Student: How does a binder hold on to a helical surface where exposed leucines lie among lysines and arginines? It has to cover the greasy patches while accommodating the positive charges around them. That is the problem for this 91-residue minibinder against a DUF4219 domain-containing protein from Araneus ventricosus.

The target sequence is: MDKLEYQAIEKLDASNYNSWCDDVRVILLEKDCWDIVQGTETSPAEGATAKEVRDYRLRKSRAYSIIYLNTEKTHQPLISDTEDARQAWEKLEQHFRPESRA

The starting binder is: SSSSESFDEKIERAVRNFERKVMRLIREGEVNEYKIFNAFDNLYDDILDVVDDADDDDDDDVDDDDLDEVLDLLLEIHRNILEILDAIDSS

Predicted starting complex, target first:
Amino acid sequence: MDKLEYQAIEKLDASNYNSWCDDVRVILLEKDCWDIVQGTETSPAEGATAKEVRDYRLRKSRAYSIIYLNTEKTHQPLISDTEDARQAWEKLEQHFRPESRA
Amino acid sequence: SSSSESFDEKIERAVRNFERKVMRLIREGEVNEYKIFNAFDNLYDDILDVVDDADDDDDDDVDDDDLDEVLDLLLEIHRNILEILDAIDSS
């Protein structure tokens, strides 16, 4: 089993937003959390077992912690109220991304 | 043997393992952001394993309230980590 390595990523600011996203996405992928963050996994699949529902809820919690702990303290208030990974990611995008389609 | 742990006991053991890792880092003067993050991330791995095993054991201790307590505990640990790291930065 590969060991996740939480390296000291440069904390998020406007000048590094794109590279920060790439670095955090790699961590989220390794922890099976990226689909939750990007919004393609919004709930457990229809007919999901209790185990699958619990797994989803834990991965959602993990995704939020990963995003939060890699965000500078001065910017953490942007996401502290959501406690939801997808909403946190979207709020950081709205704040730091100069153009959502550019 | 008699080591058939309940869900709650498995969660408690995972948390104690995390606490032991953090205490070791403090004792060795090695507390920093990424080492604490790695320890916390390992806690999530351990808890995911416990949750994955619960259906196999047909353990009846895992219900919505149990999972809610685990998620609340993880948020509490998350906040404690932030306070520790903030105290280190501020001192």

Tutor: None of these binders has been made or tested, so structures and outcomes alike are predictions. Every mutation is in the binder, and each candidate is compared with the parent, the best design so far.

Student: Phenylalanine 40 rests on target Leu69, while tyrosine 44 hydrogen-bonds to target Ser61 and Ser65 and lies against Arg62. What is the predicted effect of phenylalanine 40 to tryptophan with tyrosine 44 to asparagine?

Tutor: Negative. The binder shifts, Trp40 meets target Arg62 and Ser65, and Asn44 only grazes target Leu58 and Arg62. Asparagine is probably too short to replace tyrosine, though either mutation could be responsible.

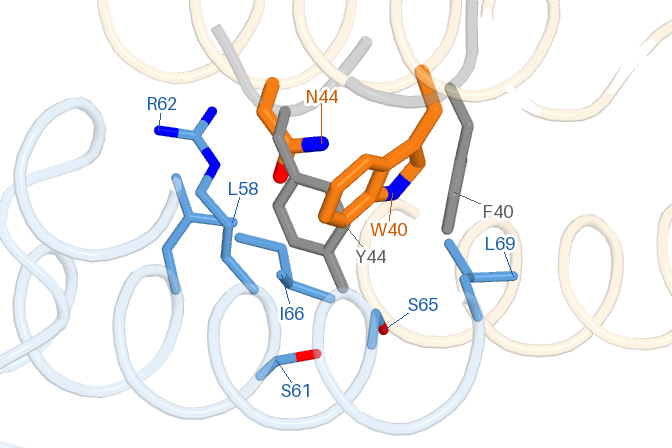
Phenylalanine 40 to tryptophan and tyrosine 44 to asparagine near target Ser61, Arg62, Ser65 and Leu69, with old side chains gray, new ones orange and target residues blue. Throughout, dashed lines are the polar contacts of just the one model drawn; the description keeps to bonds found in a majority of the models.

Student: Good or bad for predicted binding: tyrosine 44 to phenylalanine alone, beside those same serines?

Tutor: Bad. The ring still lies against target Ser61 and Arg62, but its hydrogen bonds are gone, suggesting that the hydroxyl matters.

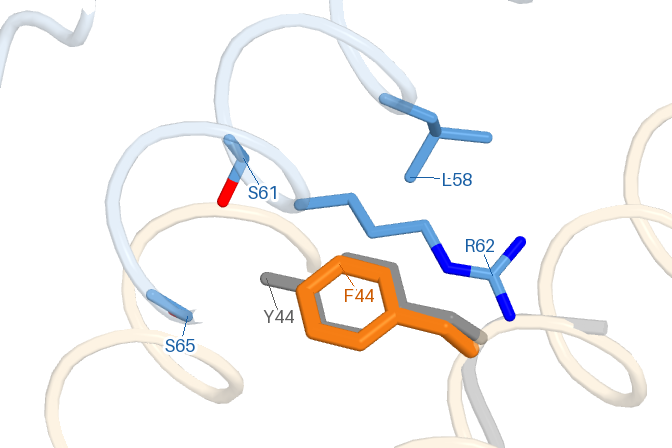
Tyrosine 44 to phenylalanine beside target Leu58, Ser61, Arg62 and Ser65.

Student: Serine 6 has no lasting contact, and leucine 67 sits against target Arg54, Arg57 and Leu58. Where does serine 6 to glutamate with leucine 67 to phenylalanine stand relative to the parent?

Tutor: Ahead in predicted binding, so both are carried forward. Glu6 stays out of contact, and Phe67 keeps the leucine's partners. Binder Asp56 and Asp64 gain salt bridges to target Lys51 and Arg54, respectively. The ring may cover the leucine and arginine stems more fully, but neither mutation is tried alone.

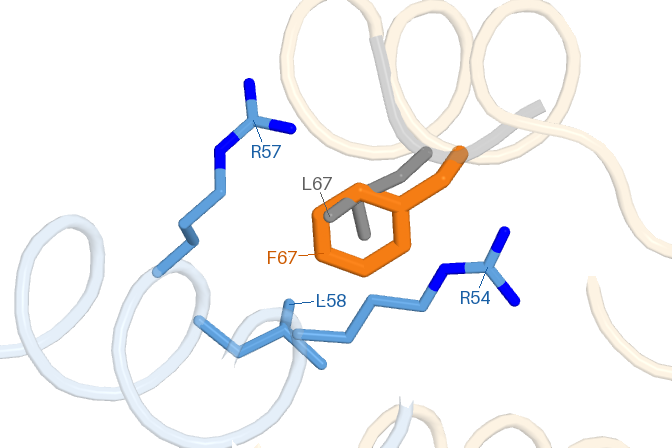
Leucine 67 to phenylalanine beside target Arg54, Arg57 and Leu58.

Student: In this parent, glutamate 33 has no stable partner, and valine 62 makes a backbone hydrogen bond with target Arg54. Does glutamate 33 to arginine with valine 62 to phenylalanine make a better or a worse binder?

Tutor: Neither; predicted binding stays comparable, and the parent remains. Arg33 hydrogen-bonds to the backbone of target Leu69, while Phe62 leans on target Arg54 without the earlier hydrogen bond. Gain and loss may cancel.

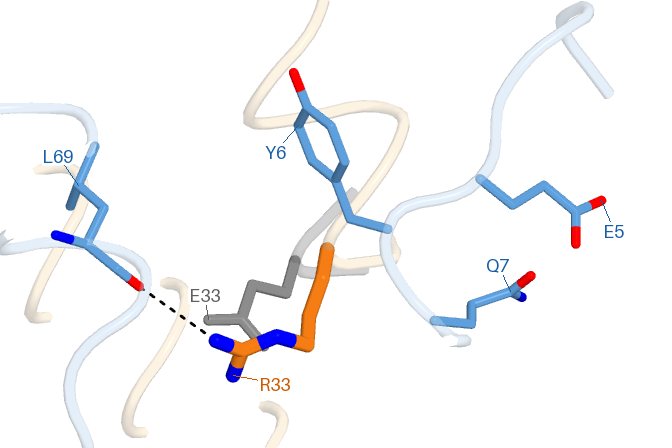
Glutamate 33 to arginine near target Glu5, Tyr6, Gln7 and Leu69.

Student: Aspartate 55 touches target Lys51 and pairs with Arg54, and aspartate 68 pairs with target Arg57. Is aspartate 55 to tryptophan with aspartate 68 to tryptophan affinity-enhancing, affinity-reducing or neutral?

Tutor: Strongly affinity-reducing, by prediction. The binder cannot be placed reliably, so there are no new contacts to interpret. Replacing acids that face arginines with bulky neutral rings plausibly spoils both charge pairing and fit.

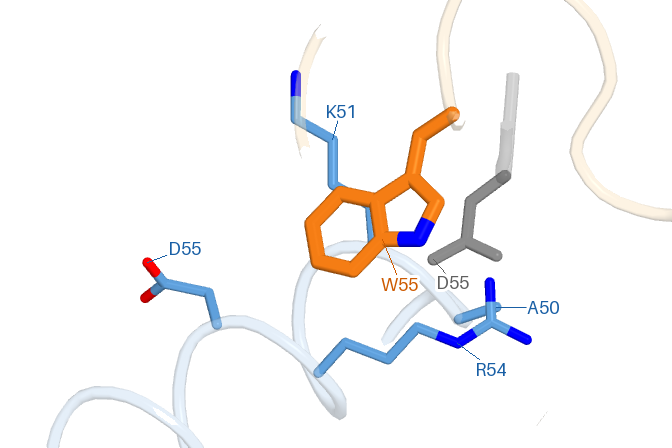
Aspartate 55 to tryptophan with target Ala50, Lys51 and Arg54.

Student: Does glutamate 33 to glutamine, at that still unpartnered position, make the binder weaker?

Tutor: No, it is predicted to be stronger, and this becomes the parent. Gln33 rests on target Leu69 and hydrogen-bonds to the backbones of Leu69 and Thr71. Unlike a carboxylate, its amide can donate hydrogen bonds to backbone carbonyls, which probably explains the gain.

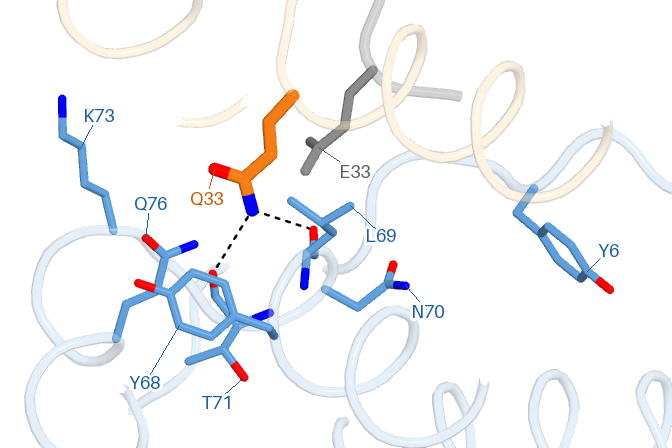
Glutamate 33 to glutamine near target Leu69, Asn70 and Thr71.

Student: Tyrosine 44 now hydrogen-bonds to target Ser61 and also touches Arg62 and Ser65. Leucine 71 covers target Arg57 and Leu58. What is the effect of tyrosine 44 to leucine with leucine 71 to valine?

Tutor: Strongly negative for predicted binding. Leu44 hardly reaches the target, Val71 contacts target Arg54 instead, and binder Gln33 loses its backbone partners. The smaller side chains probably leave the middle of the interface poorly filled.

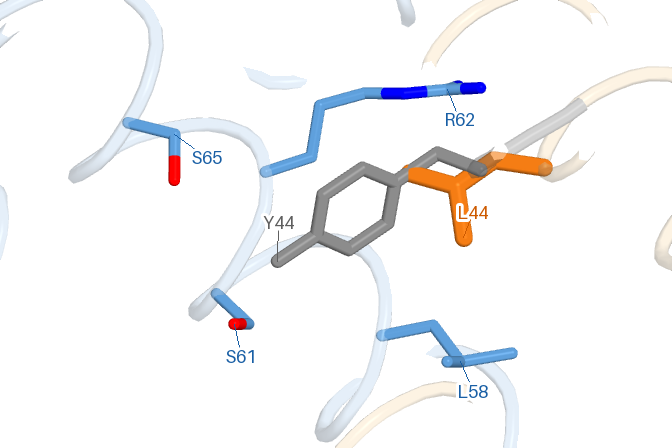
Tyrosine 44 to leucine with target Leu58, Ser61, Arg62 and Ser65.

Student: Good or bad in this parent: tyrosine 44 to phenylalanine, where the tyrosine bonds to target Ser61?

Tutor: Bad again, in the prediction. Phe44 keeps the packing but loses that bond, and binder Gln33 lets go of target Thr71. The same result in different parents strengthens the case for the hydroxyl.

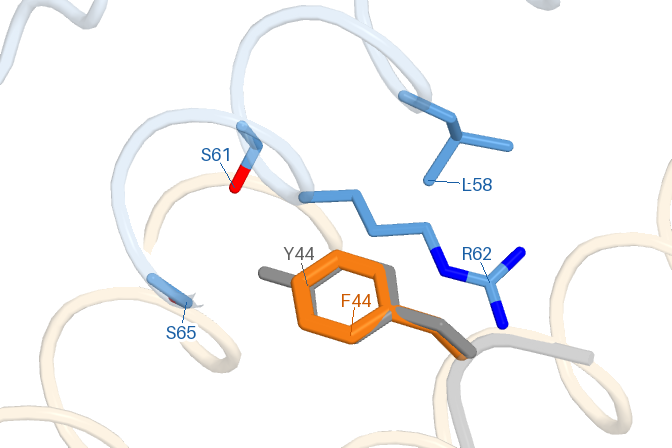
Tyrosine 44 to phenylalanine among target Ser61, Arg62 and Ser65.

Student: Aspartate 55 still pairs with target Arg54, and leucine 71 covers target Arg57 and Leu58. Where does aspartate 55 to glutamate with leucine 71 to phenylalanine stand?

Tutor: Far behind the parent in modelled binding. The binder shifts, Glu55 only brushes target Lys51, and Phe71 lies on target Arg54 and Leu58. The larger side chains may not fit the original arrangement, though this candidate cannot separate their effects.

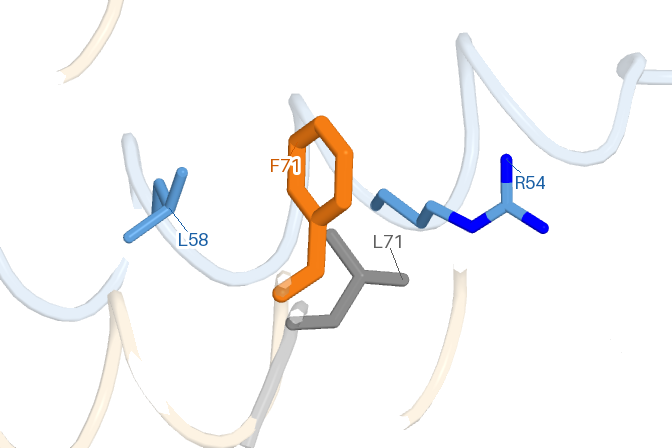
Leucine 71 to phenylalanine near target Arg54 and Leu58, with the old binder laid onto the new pose.

Student: Aspartate 86 forms a salt bridge with target Lys73, as aspartate 55 does with target Arg54. Does aspartate 55 to isoleucine with aspartate 86 to glutamate give a better or a worse binder?

Tutor: A worse one, as computed. Ile55 still touches target Lys51 but cannot pair with Arg54, and Glu86 scarcely meets target Lys73. The lost salt bridges are the likely cost.

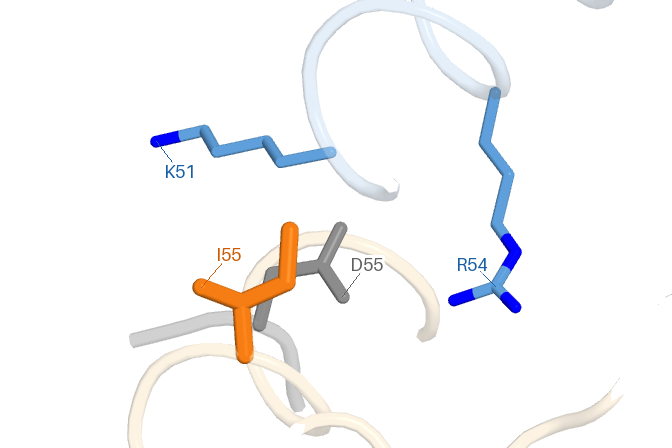
Aspartate 55 to isoleucine beside target Lys51 and Arg54.

Student: Isoleucine 47 and leucine 71 both touch target Leu58. How would you classify isoleucine 47 to valine with leucine 71 to phenylalanine?

Tutor: Strongly affinity-reducing in the prediction. The binder moves, Val47 has no lasting contact, and Phe71 meets only target Arg54. Both candidates with Phe71 shift, which hints that the ring fits poorly there, although each carries another mutation.

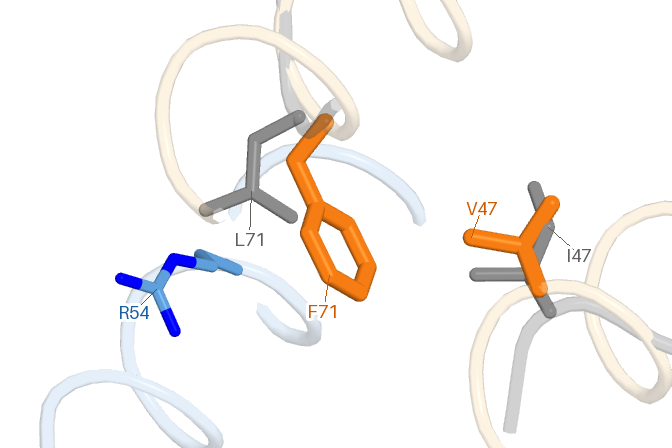
Isoleucine 47 to valine and leucine 71 to phenylalanine with target Arg54, the old binder laid onto the new pose.

Student: Glutamine 33 bonds to the backbone of target Leu69 and Thr71. Does glutamine 33 to serine make the binder weaker?

Tutor: Yes, it is expected to be weaker. Ser33 loses those bonds and merely grazes target Lys11. Serine can donate a hydrogen bond too, but it seems too short to reach that backbone.

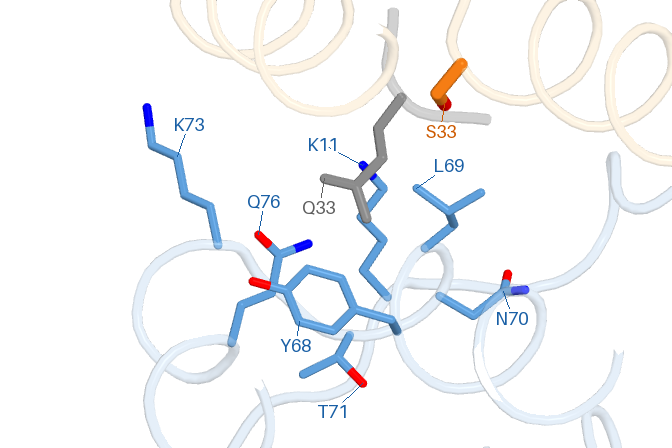
Glutamine 33 to serine with target Lys11, Leu69 and Thr71.

Student: What is the effect of aspartate 55 to glutamate alone, where the aspartate meets target Lys51 and Arg54?

Tutor: Negative for predicted binding. Glu55 touches target Lys51 and hydrogen-bonds to its backbone, but the Arg54 salt bridge disappears. The charge is unchanged, so the extra methylene probably misplaces the carboxylate.

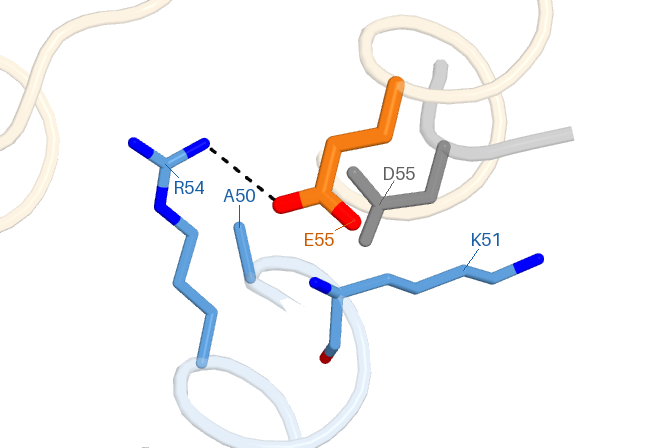
Aspartate 55 to glutamate beside target Ala50, Lys51 and Arg54.

Student: Asparagine 38 touches target Tyr6 and bonds to its backbone, while aspartate 68 pairs with target Arg57. Good or bad: asparagine 38 to glutamine with aspartate 68 to glutamate?

Tutor: Good for predicted binding, and both are carried forward. Glu68 keeps the salt bridge, while Gln38 has no stable contact. The contacts do not explain the gain, and neither mutation can take the credit alone.

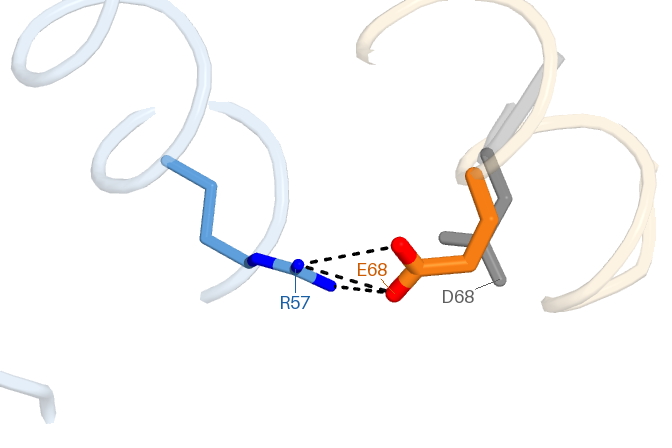
Aspartate 68 to glutamate beside target Arg57.

Student: Aspartate 41 forms salt bridges with target Lys31 and Arg62, and aspartate 86 with target Lys73. Where does aspartate 41 to phenylalanine with aspartate 86 to glutamine stand?

Tutor: Far behind the parent in computed binding. Phe41 lies against target Arg62, Ser65 and Ile66, and Gln86 hydrogen-bonds to target Lys73, but binder Gln33 loses its hold. The new contacts apparently cannot replace the charge pairs.

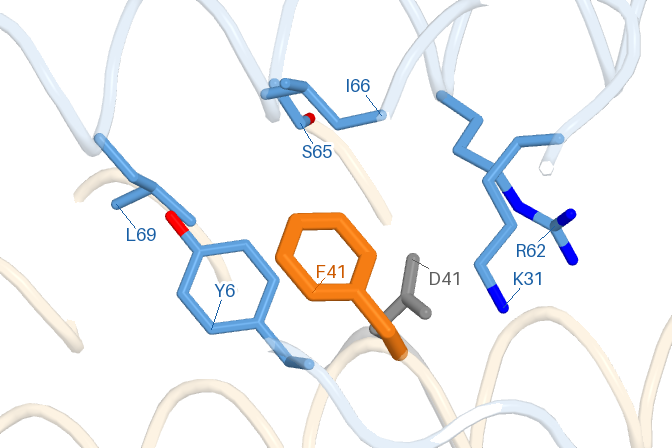
Aspartate 41 to phenylalanine among target Lys31, Arg62, Ser65 and Ile66.

Student: Valine 62, in a binder loop, makes a backbone hydrogen bond with target Arg54. Does valine 62 to isoleucine weaken binding?

Tutor: No, predicted binding is about unchanged, and the parent stays. Ile62 keeps the bond and adds packing against that arginine. A backbone interaction probably depends little on which of these similar side chains is present.

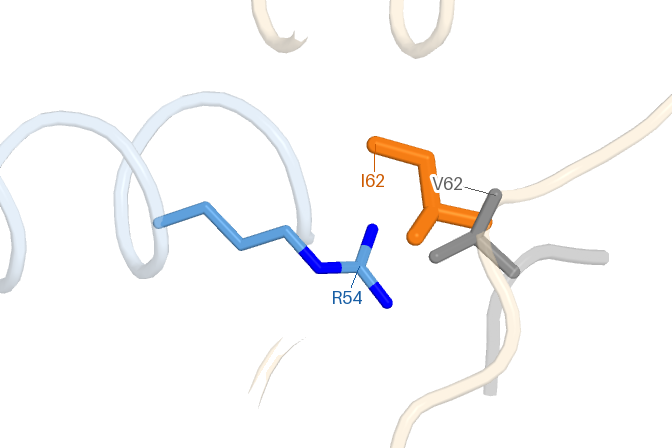
Valine 62 to isoleucine beside target Arg54.

Student: Which design comes out best overall?

Tutor: The one combining serine 6 to glutamate, glutamate 33 to glutamine, asparagine 38 to glutamine, leucine 67 to phenylalanine and aspartate 68 to glutamate. It is predicted to bind far better than the starting binder, with a confidently modelled interface.

Its sequence is: SSSSEEFDEKIERAVRNFERKVMRLIREGEVNQYKIFQAFDNLYDDILDVVDDADDDDDDDVDDDDFEEVLDLLLEIHRNILEILDAIDSS

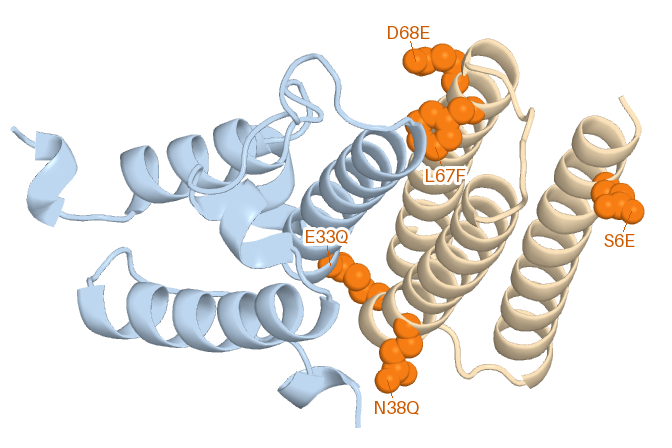
The whole final complex, with the target pale blue, the binder pale orange and side chains that differ from the start as orange spheres.

Student: So what does this target want from a binder?

Tutor: The predictions favor a fitted hydrophobic core with well-placed acids around it. Binder Ile47, Leu48, Val51, Phe67 and Leu71 surround target Leu58. Binder Phe37 covers target Ile66 and Leu69, and binder His78 and Leu82 rest on target Tyr68.

Among the binder's acids, Asp41 pairs with target Lys31 and Arg62, Asp55 with target Arg54, Glu68 with target Arg57, and Asp86 and Asp89 with target Lys73. Length appears to matter alongside charge: position 55 prefers aspartate, whereas position 68 makes its salt bridge with either acid.

Single mutations also support particular hydrogen-bonding side chains: glutamine at binder position 33 to reach the target backbone, and tyrosine at 44 to offer a hydroxyl to target Ser61.

The predictions disfavor removing that hydroxyl, shortening Gln33 to serine or lengthening Asp55. On the less direct evidence of paired mutations, they also disfavor resizing binder Leu71 or trading salt-bridging acids for bulky hydrophobic residues.